# An antibody Fv against a Pluralibacter copper-binding protein

The binder covers a patch of β-strands and adjoining loops on a copper-binding protein from Pluralibacter. Small alanine and threonine side chains make up part of this surface, alongside methionines, prolines and a tryptophan.

Target sequence: MTSAHAETSASAQPQPAAAVYRIHGVVKATAPGAVTLAHEAVPELQWPAMTMPFTLASGLTPPPLKVDQAVEADVSLVDGRYVITAIRPRG

Starting Fv: VH: EVQLVESGGGLVQPGRSLRLSCAASGFTFSYSYMNWVRQAPGKGLEWVSGITGGTSFTSYADSVQGRFTISRDNGKNSLYLQMNSLRAEDTALYFCAKGPEGPPPFHALDVWGQGTMVTVSS VL: QSELTQPRSVSGSPGQSVTISCTGSSSKVAANSFVHWYQQHPGKAPKLLISGNNKRPSGVPDRFSGSKSGNTASLTISGLQAEDEADYYCQSAAGDGDTLVFGTGTDVTVL

Modelled complex:
Amino acid sequence: MTSAHAETSASAQPQPAAAVYRIHGVVKATAPGAVTLAHEAVPELQWPAMTMPFTLASGLTPPPLKVDQAVEADVSLVDGRYVITAIRPRG
Amino acid sequence: EVQLVESGGGLVQPGRSLRLSCAASGFTFSYSYMNWVRQAPGKGLEWVSGITGGTSFTSYADSVQGRFTISRDNGKNSLYLQMNSLRAEDTALYFCAKGPEGPPPFHALDVWGQGTMVTVSS
Amino acid sequence: QSELTQPRSVSGSPGQSVTISCTGSSSKVAANSFVHWYQQHPGKAPKLLISGNNKRPSGVPDRFSGSKSGNTASLTISGLQAEDEADYYCQSAAGDGDTLVFGTGTDVTVL
């Protein structure tokens, strides 16, 4: 869904095919289909270091994840949410 | 229409407990960051506690760590704050506030309730 | 730890511009963190005014603008109007980005 902009007049363009971003972080919590990471800054997205939840992609079978474990995750924007498409222990 | 409605405030003596509730509607509650923010009479805003969507990861301001517990019930679209060992300094209007779903701006609080008043006095 | 520091009060006449600063006492609080701004009229809940340093939510007039440079964020109200008389708070994250911190608040008076 694109919206006509009211104030700035800039047109919204559809996203190109989903980019994949590599995120480095530490697991803070897990739940079925979700993980919260305290992740390092992601300059490509202008994200600061922060703690946020991610949805795991449908069909992804992650390795067992433990709280405080360092991980590397591949993340894409899907339907307005950042979704982990791959996740692995780091170090 | 997105709405947050707080309840459970009241007058209590120091050392006692209260449980605040926040009923949410009009958005996907289970995905949202939910927060409690308080404002003592005539004072500024103070963030108290937050809980993530999905994993329900909790965080607390130093002033309430160990005394307050935030929780959520996604089946009831409800946020809670259990406040134990209340002190006079906890007297404030307590707001429920939500963050937007998904990408930036992270940790902004885009919808607020009207607040519920907690008075801790002898 | 110290909070986000704002001037206690700022005033201006209708049609003038006022700027409110928001400065972190720790570079980790303000560095690379988003700063958000809230407007609060007496007796009302705060309202999100600016998010992500400089983005206006739908319904916020374009006379409100935000910016950030280093550890200092700024809110500018251009073309000041009577209804802009309110308290204004900045807010950012602290720690690993899992705790929030509000600024000390600024009372804006329209003369």

Numbering is sequential along each chain, and binder residues are labelled heavy or light. All structures and binding outcomes here are computational estimates, and none has been measured. Each mutant is built on and compared with the reference, meaning the best design so far.

## Heavy CDR-H2 and the target strands

The first mutant has phenylalanine in place of heavy Thr55, which rests against target Ala29, Thr30, Ala34, Val35 and Thr36 and hydrogen-bonds to that last threonine. As long as this mutation is included, the binder is predicted to underperform the starting reference. No reliable pose emerges; the ring may be too large for this close-fitting site.

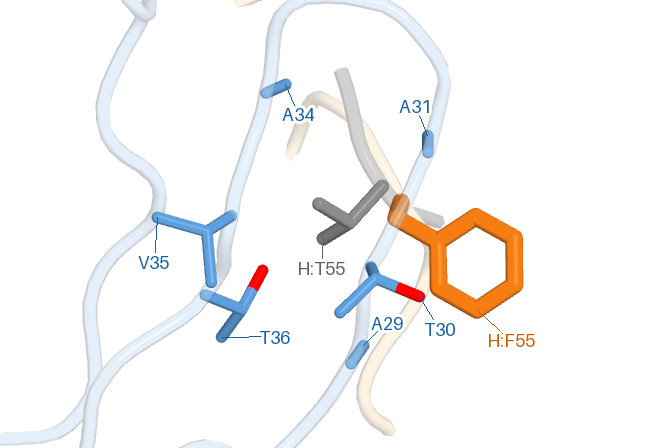
Phenylalanine (orange) in place of heavy Thr55 (gray), with target Ala29, Thr30, Ala34 and Thr36 among the residues in blue. Only one of the repeated predictions is pictured each time, with dashes for its possible hydrogen bonds; the description keeps to bonds found in a majority of the models.

Next comes phenylalanine in place of heavy Gly54, which grazes target Ala31 and Ala34. The mutation is neutral for predicted binding and is not kept. The ring reaches target Ala34 and the target's own Thr55, apparently for no net benefit.

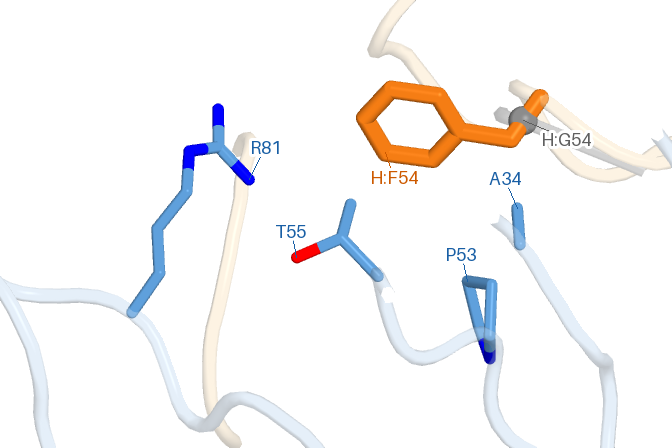
Phenylalanine in place of heavy Gly54, near target Ala34, Pro53, Thr55 and Arg81.

Valine goes in place of heavy Gly53, which lightly brushes target Pro53. With valine here, the binder is expected to bind worse, so glycine stays. The mutant cannot be placed with confidence. The loop may lack room for a branched side chain, or need a backbone shape that glycine permits.

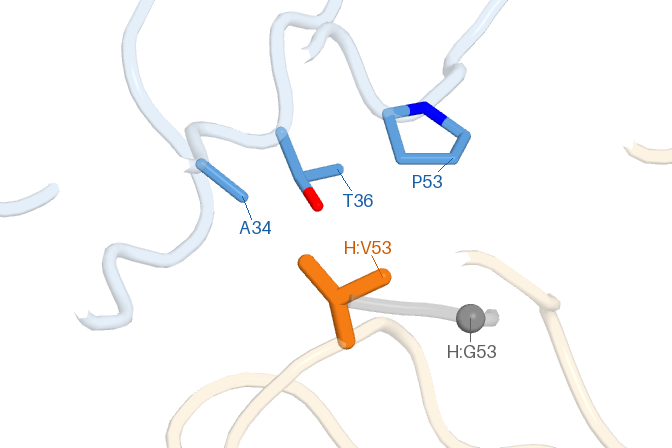
Valine in place of heavy Gly53, near target Ala34, Thr36 and Pro53.

## The light-chain loops

In CDR-L2, tyrosine goes in place of light Arg56, which has no consistent contact with the target. With this mutation included, the binder is predicted to track the reference closely, and arginine stays. The tyrosine meets target His5, but the pose also shifts, making that contact hard to interpret.

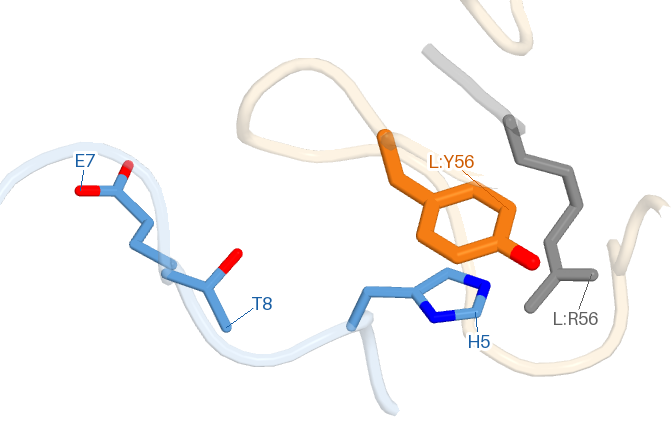
Tyrosine in place of light Arg56, near target His5, Glu7 and Thr8.

In CDR-L1, tryptophan goes in place of light Phe34, which lies against target Pro48. The mutation is favorable for predicted binding, and this mutant becomes the reference. The larger ring keeps target Pro48 and extends to Trp47 and Met50, probably burying more of this nonpolar patch.

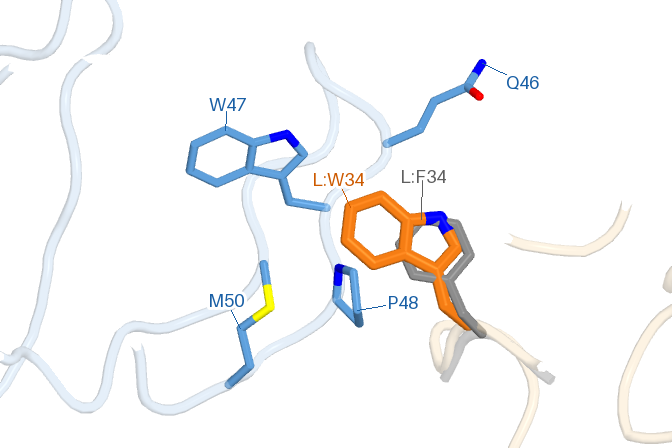
Tryptophan in place of light Phe34, near target Gln46, Trp47, Pro48 and Met50.

In CDR-L3, alanine goes in place of light Asp98, which sits against target Thr51. With alanine here, the binder is expected to bind far worse, so aspartate stays. There is no dependable pose to inspect. The carboxylate may support the loop's shape or its polar surroundings in a way a methyl group cannot.

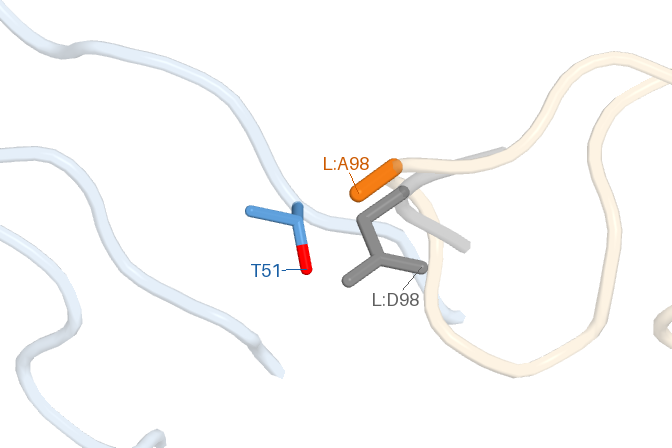
Alanine in place of light Asp98, overlaid on the reference pose beside target Thr51.

## The heavy-chain loops around target Pro53 and Arg81

Leucine goes in place of heavy Gly54, which has only glancing contact with target Ala31 and Ala34. As long as leucine is included, the binder is predicted to outbind the reference, and the mutation is carried forward. Leucine settles against target Ala34 and Pro53. Phenylalanine did not engage that proline, so shape may matter more than bulk, although the two mutants have different references.

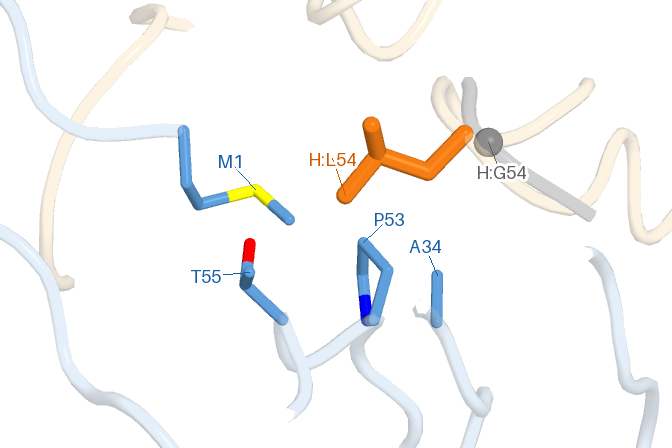
Leucine in place of heavy Gly54, near target Met1, Ala34, Pro53 and Thr55.

The next mutant has leucine in place of heavy Thr55, which touches target Ala29 through Ala31 and Ala34 through Thr36, hydrogen-bonding to Thr36. The mutation is strongly unfavorable for predicted binding and is dropped. Its pose is uncertain, but leucine is larger and has no hydroxyl, so it probably sacrifices both fit and hydrogen bond.

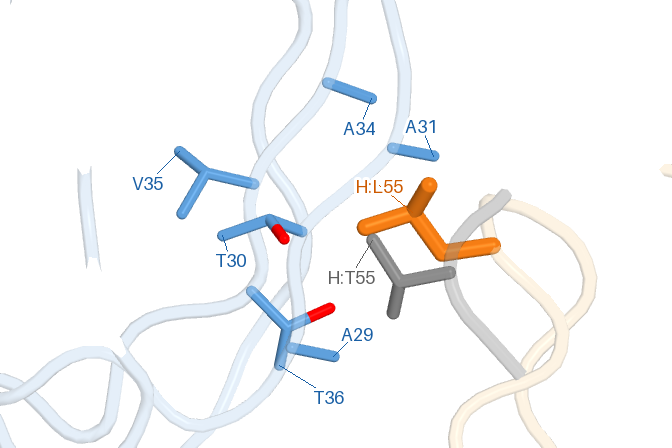
Leucine in place of heavy Thr55, near target Ala29 through Ala31 and Ala34 through Thr36.

In CDR-H3, tyrosine goes in place of heavy Phe106, which in this reference lies over target Met52 and Pro53. With tyrosine here, the binder is expected to bind better, and it becomes the reference. The ring touches the same residues, so the contacts do not explain the gain.

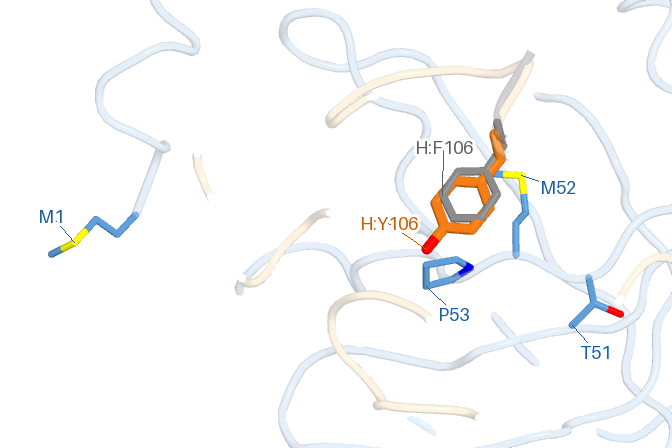
Tyrosine in place of heavy Phe106, near target Met1, Thr51, Met52 and Pro53.

In CDR-H1, aspartate goes in place of heavy Tyr31, which leans on target Arg81. With this mutation included, the binder is predicted to fall short of the reference, so tyrosine stays. Aspartate forms a salt bridge with that arginine, but heavy Glu101 loses its backbone hydrogen bond to it, and heavy Pro104 loses contact with target Met50 and Met52. These losses likely outweigh the new charge pair.

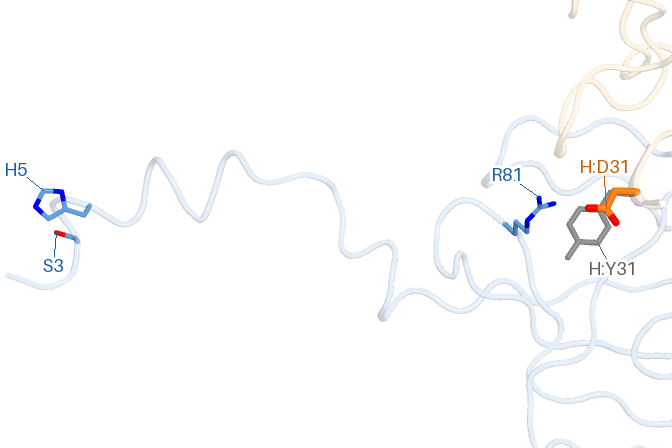
Aspartate in place of heavy Tyr31, near target Ser3, His5 and Arg81.

Back in CDR-H2, phenylalanine goes in place of heavy Thr52, which contacts target Pro53. The mutation is neutral for computed binding and is left out. The ring spans target Thr36, Thr51, Met52 and Pro53, while heavy Phe57 gives up target Thr36 and Thr51. One ring seems to take over surface that the other already covered.

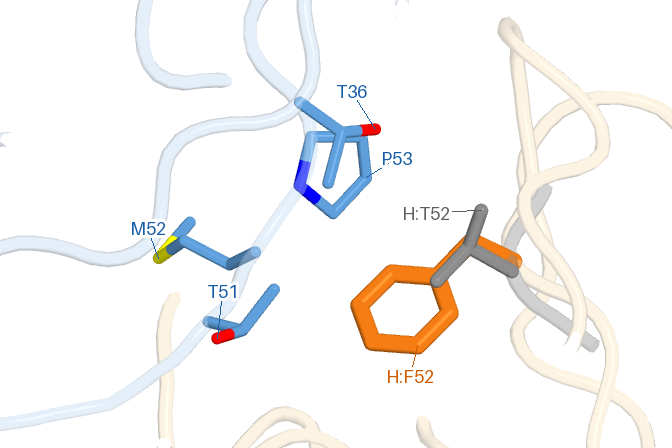
Phenylalanine in place of heavy Thr52, near target Thr36, Thr51, Met52 and Pro53.

## The light chain beside target Pro48 to Met50

In CDR-L3, isoleucine goes in place of light Ala93, which makes no lasting target contact. With isoleucine here, the binder is expected to bind better, and the mutation joins the reference. The longer side chain reaches target Met50, and heavy His107 now touches that methionine too. Enclosing it from both chains is a plausible source of the gain.

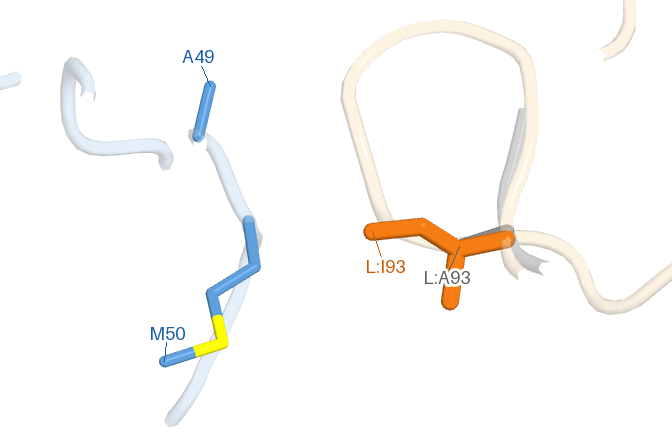
Isoleucine in place of light Ala93, near target Ala49 and Met50.

In CDR-L1, methionine goes in place of light Ser33, which skims target Pro48. As long as methionine is included, predicted binding stays close to that of the reference, which is unchanged. Methionine only brushes target Pro48 and Ala49, so its extra length probably buries little surface.

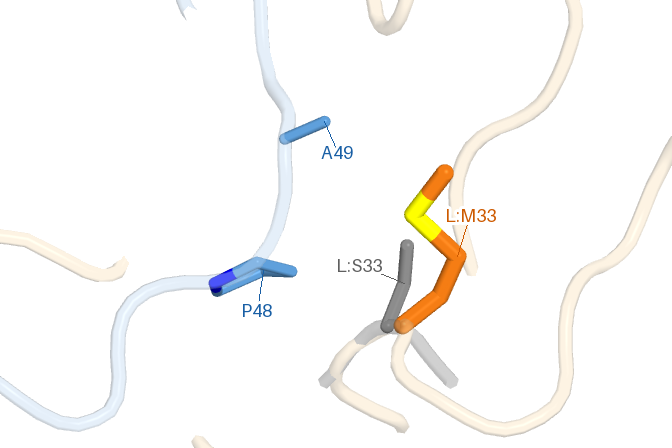
Methionine in place of light Ser33, near target Pro48 and Ala49.

## Heavy CDR-H2 at target Thr36

Aspartate goes in place of heavy Thr55, still nestled among target Ala29 through Ala31 and Ala34 through Thr36, with its hydrogen bond to Thr36. The mutation is unfavorable for predicted binding and is set aside. Aspartate hydrogen-bonds to both the side chain and backbone of target Thr36, but its packing shrinks to Ala29 through Ala31, and heavy Leu54 loses target Pro53. The added bond apparently cannot repay the poorer fit.

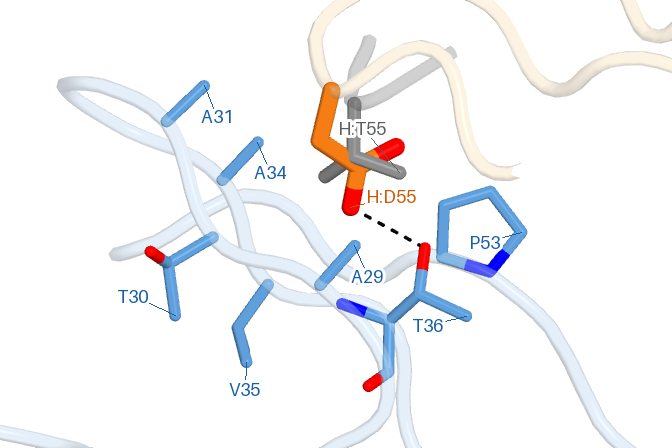
Aspartate in place of heavy Thr55, near target Ala29, Thr30, Ala31, Thr36 and Pro53.

Asparagine then goes in place of heavy Thr55, starting from those same contacts. With asparagine here, the binder is expected to bind worse, and threonine remains. The amide hydrogen-bonds to target Thr36 and the backbone of Ala29, yet lies snugly against only Ala29 and Ala31. Since this uncharged side chain also falls short, threonine's compact, branched shape probably matters.

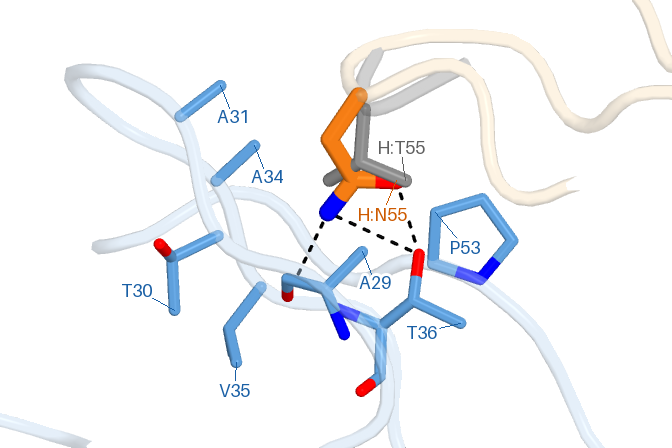
Asparagine in place of heavy Thr55, near target Ala29, Ala31, Thr36 and Pro53.

## The CDR3 loops along target Thr51

Tryptophan goes in place of heavy His107, which touches target Met50 and hydrogen-bonds to the backbone of Thr51. With this mutation included, the binder is predicted to underperform the reference by a wide margin, so histidine stays. Tryptophan keeps the hydrogen bond but rests on target Thr51 instead of Met50. The larger ring may not fit beside the methionine.

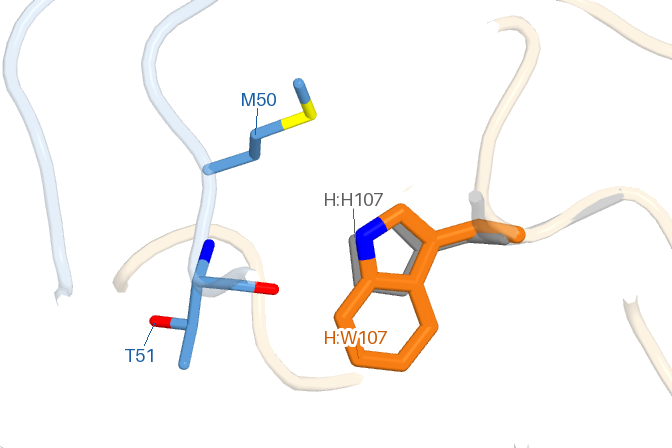
Tryptophan in place of heavy His107, near target Met50 and Thr51.

Tyrosine goes in place of light Asp96, which forms a salt bridge with target Lys28 and hydrogen-bonds through its own backbone to target Thr51. The mutation is neutral for modelled binding and is not adopted. The backbone bond survives while the salt bridge disappears, suggesting that this charge pair contributes little.

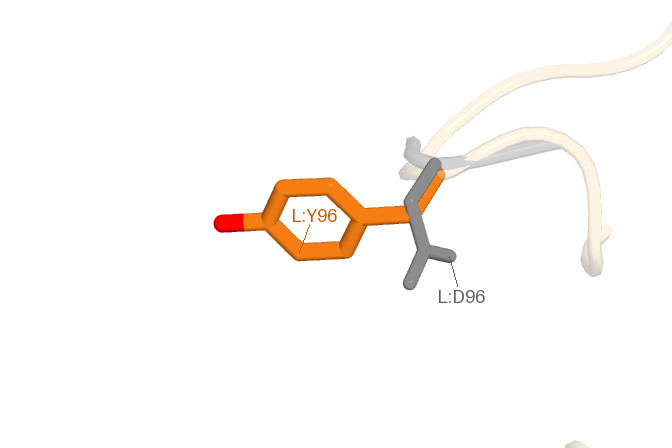
Tyrosine in place of light Asp96, with the reference overlaid on the mutant's pose and no target residue near enough to draw.

Arginine goes in place of light Gly97, which shares a backbone-to-backbone hydrogen bond with target Thr51. With arginine here, the binder is expected to bind about the same, and glycine stays. Arginine keeps that bond, adds hydrogen bonds to target Thr51 and the His39 backbone, and lies along Ala49 and Met50. Light Asp98 trades its packing against target Thr51 for a hydrogen bond to it and a salt bridge with Lys28, while light Asp96 loses its backbone bond to that threonine. The gains and losses seem to cancel.

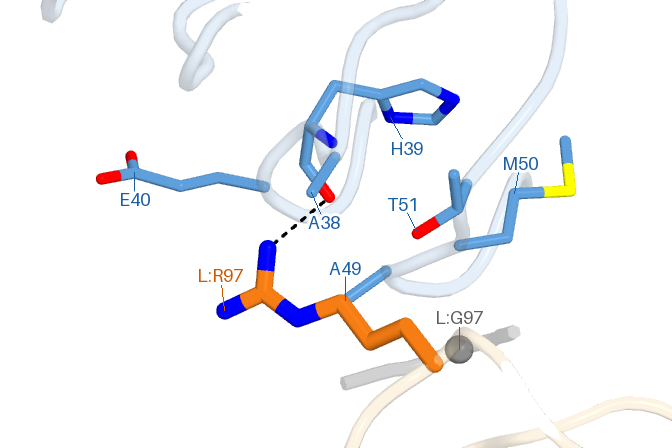
Arginine in place of light Gly97, near target His39, Ala49, Met50 and Thr51.

## The whole interface

The best design overall carries heavy Leu54 and Tyr106 with light Trp34 and Ile93. It is predicted to bind far better than the starting Fv, and its interface is modelled with confidence.

Final Fv: VH: EVQLVESGGGLVQPGRSLRLSCAASGFTFSYSYMNWVRQAPGKGLEWVSGITGLTSFTSYADSVQGRFTISRDNGKNSLYLQMNSLRAEDTALYFCAKGPEGPPPYHALDVWGQGTMVTVSS VL: QSELTQPRSVSGSPGQSVTISCTGSSSKVAANSWVHWYQQHPGKAPKLLISGNNKRPSGVPDRFSGSKSGNTASLTISGLQAEDEADYYCQSIAGDGDTLVFGTGTDVTVL

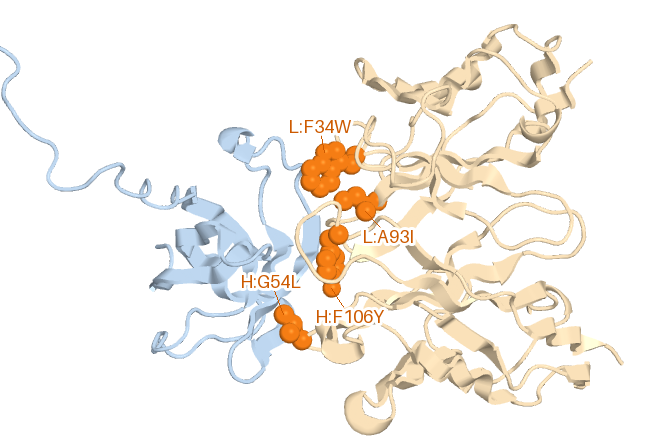
The final complex, with the target pale blue, the binder pale orange and the side chains that differ from the start as orange spheres.

The predictions favor well-fitted nonpolar cover over the target stretch from Trp47 to Pro53. Light position 34 suits a broad aromatic ring over target Trp47, Pro48 and Met50, and light 93 an aliphatic side chain long enough to reach that methionine. Heavy 54 suits leucine against target Ala34 and Pro53, while heavy 106 prefers tyrosine to phenylalanine for reasons the contacts leave open. Heavy Phe57, Pro103 and Pro104 add further packing, though no mutant tests them.

The predictions also favor keeping glycine at heavy 53, histidine at heavy 107, aspartate at light 98 and the CDR-L3 backbone hydrogen bonds to target Thr51. At heavy 55, threonine combines close packing with a hydrogen bond to target Thr36 and outranks every replacement tried, polar or nonpolar.

The changes to avoid are extra bulk at heavy 53, 55 and 107, trimming light 98 to alanine, and polar contacts gained at the cost of packing, as with aspartate at heavy 31 or 55. Side chains that merely brush the target or take over a neighbour's contacts bring no predicted advantage.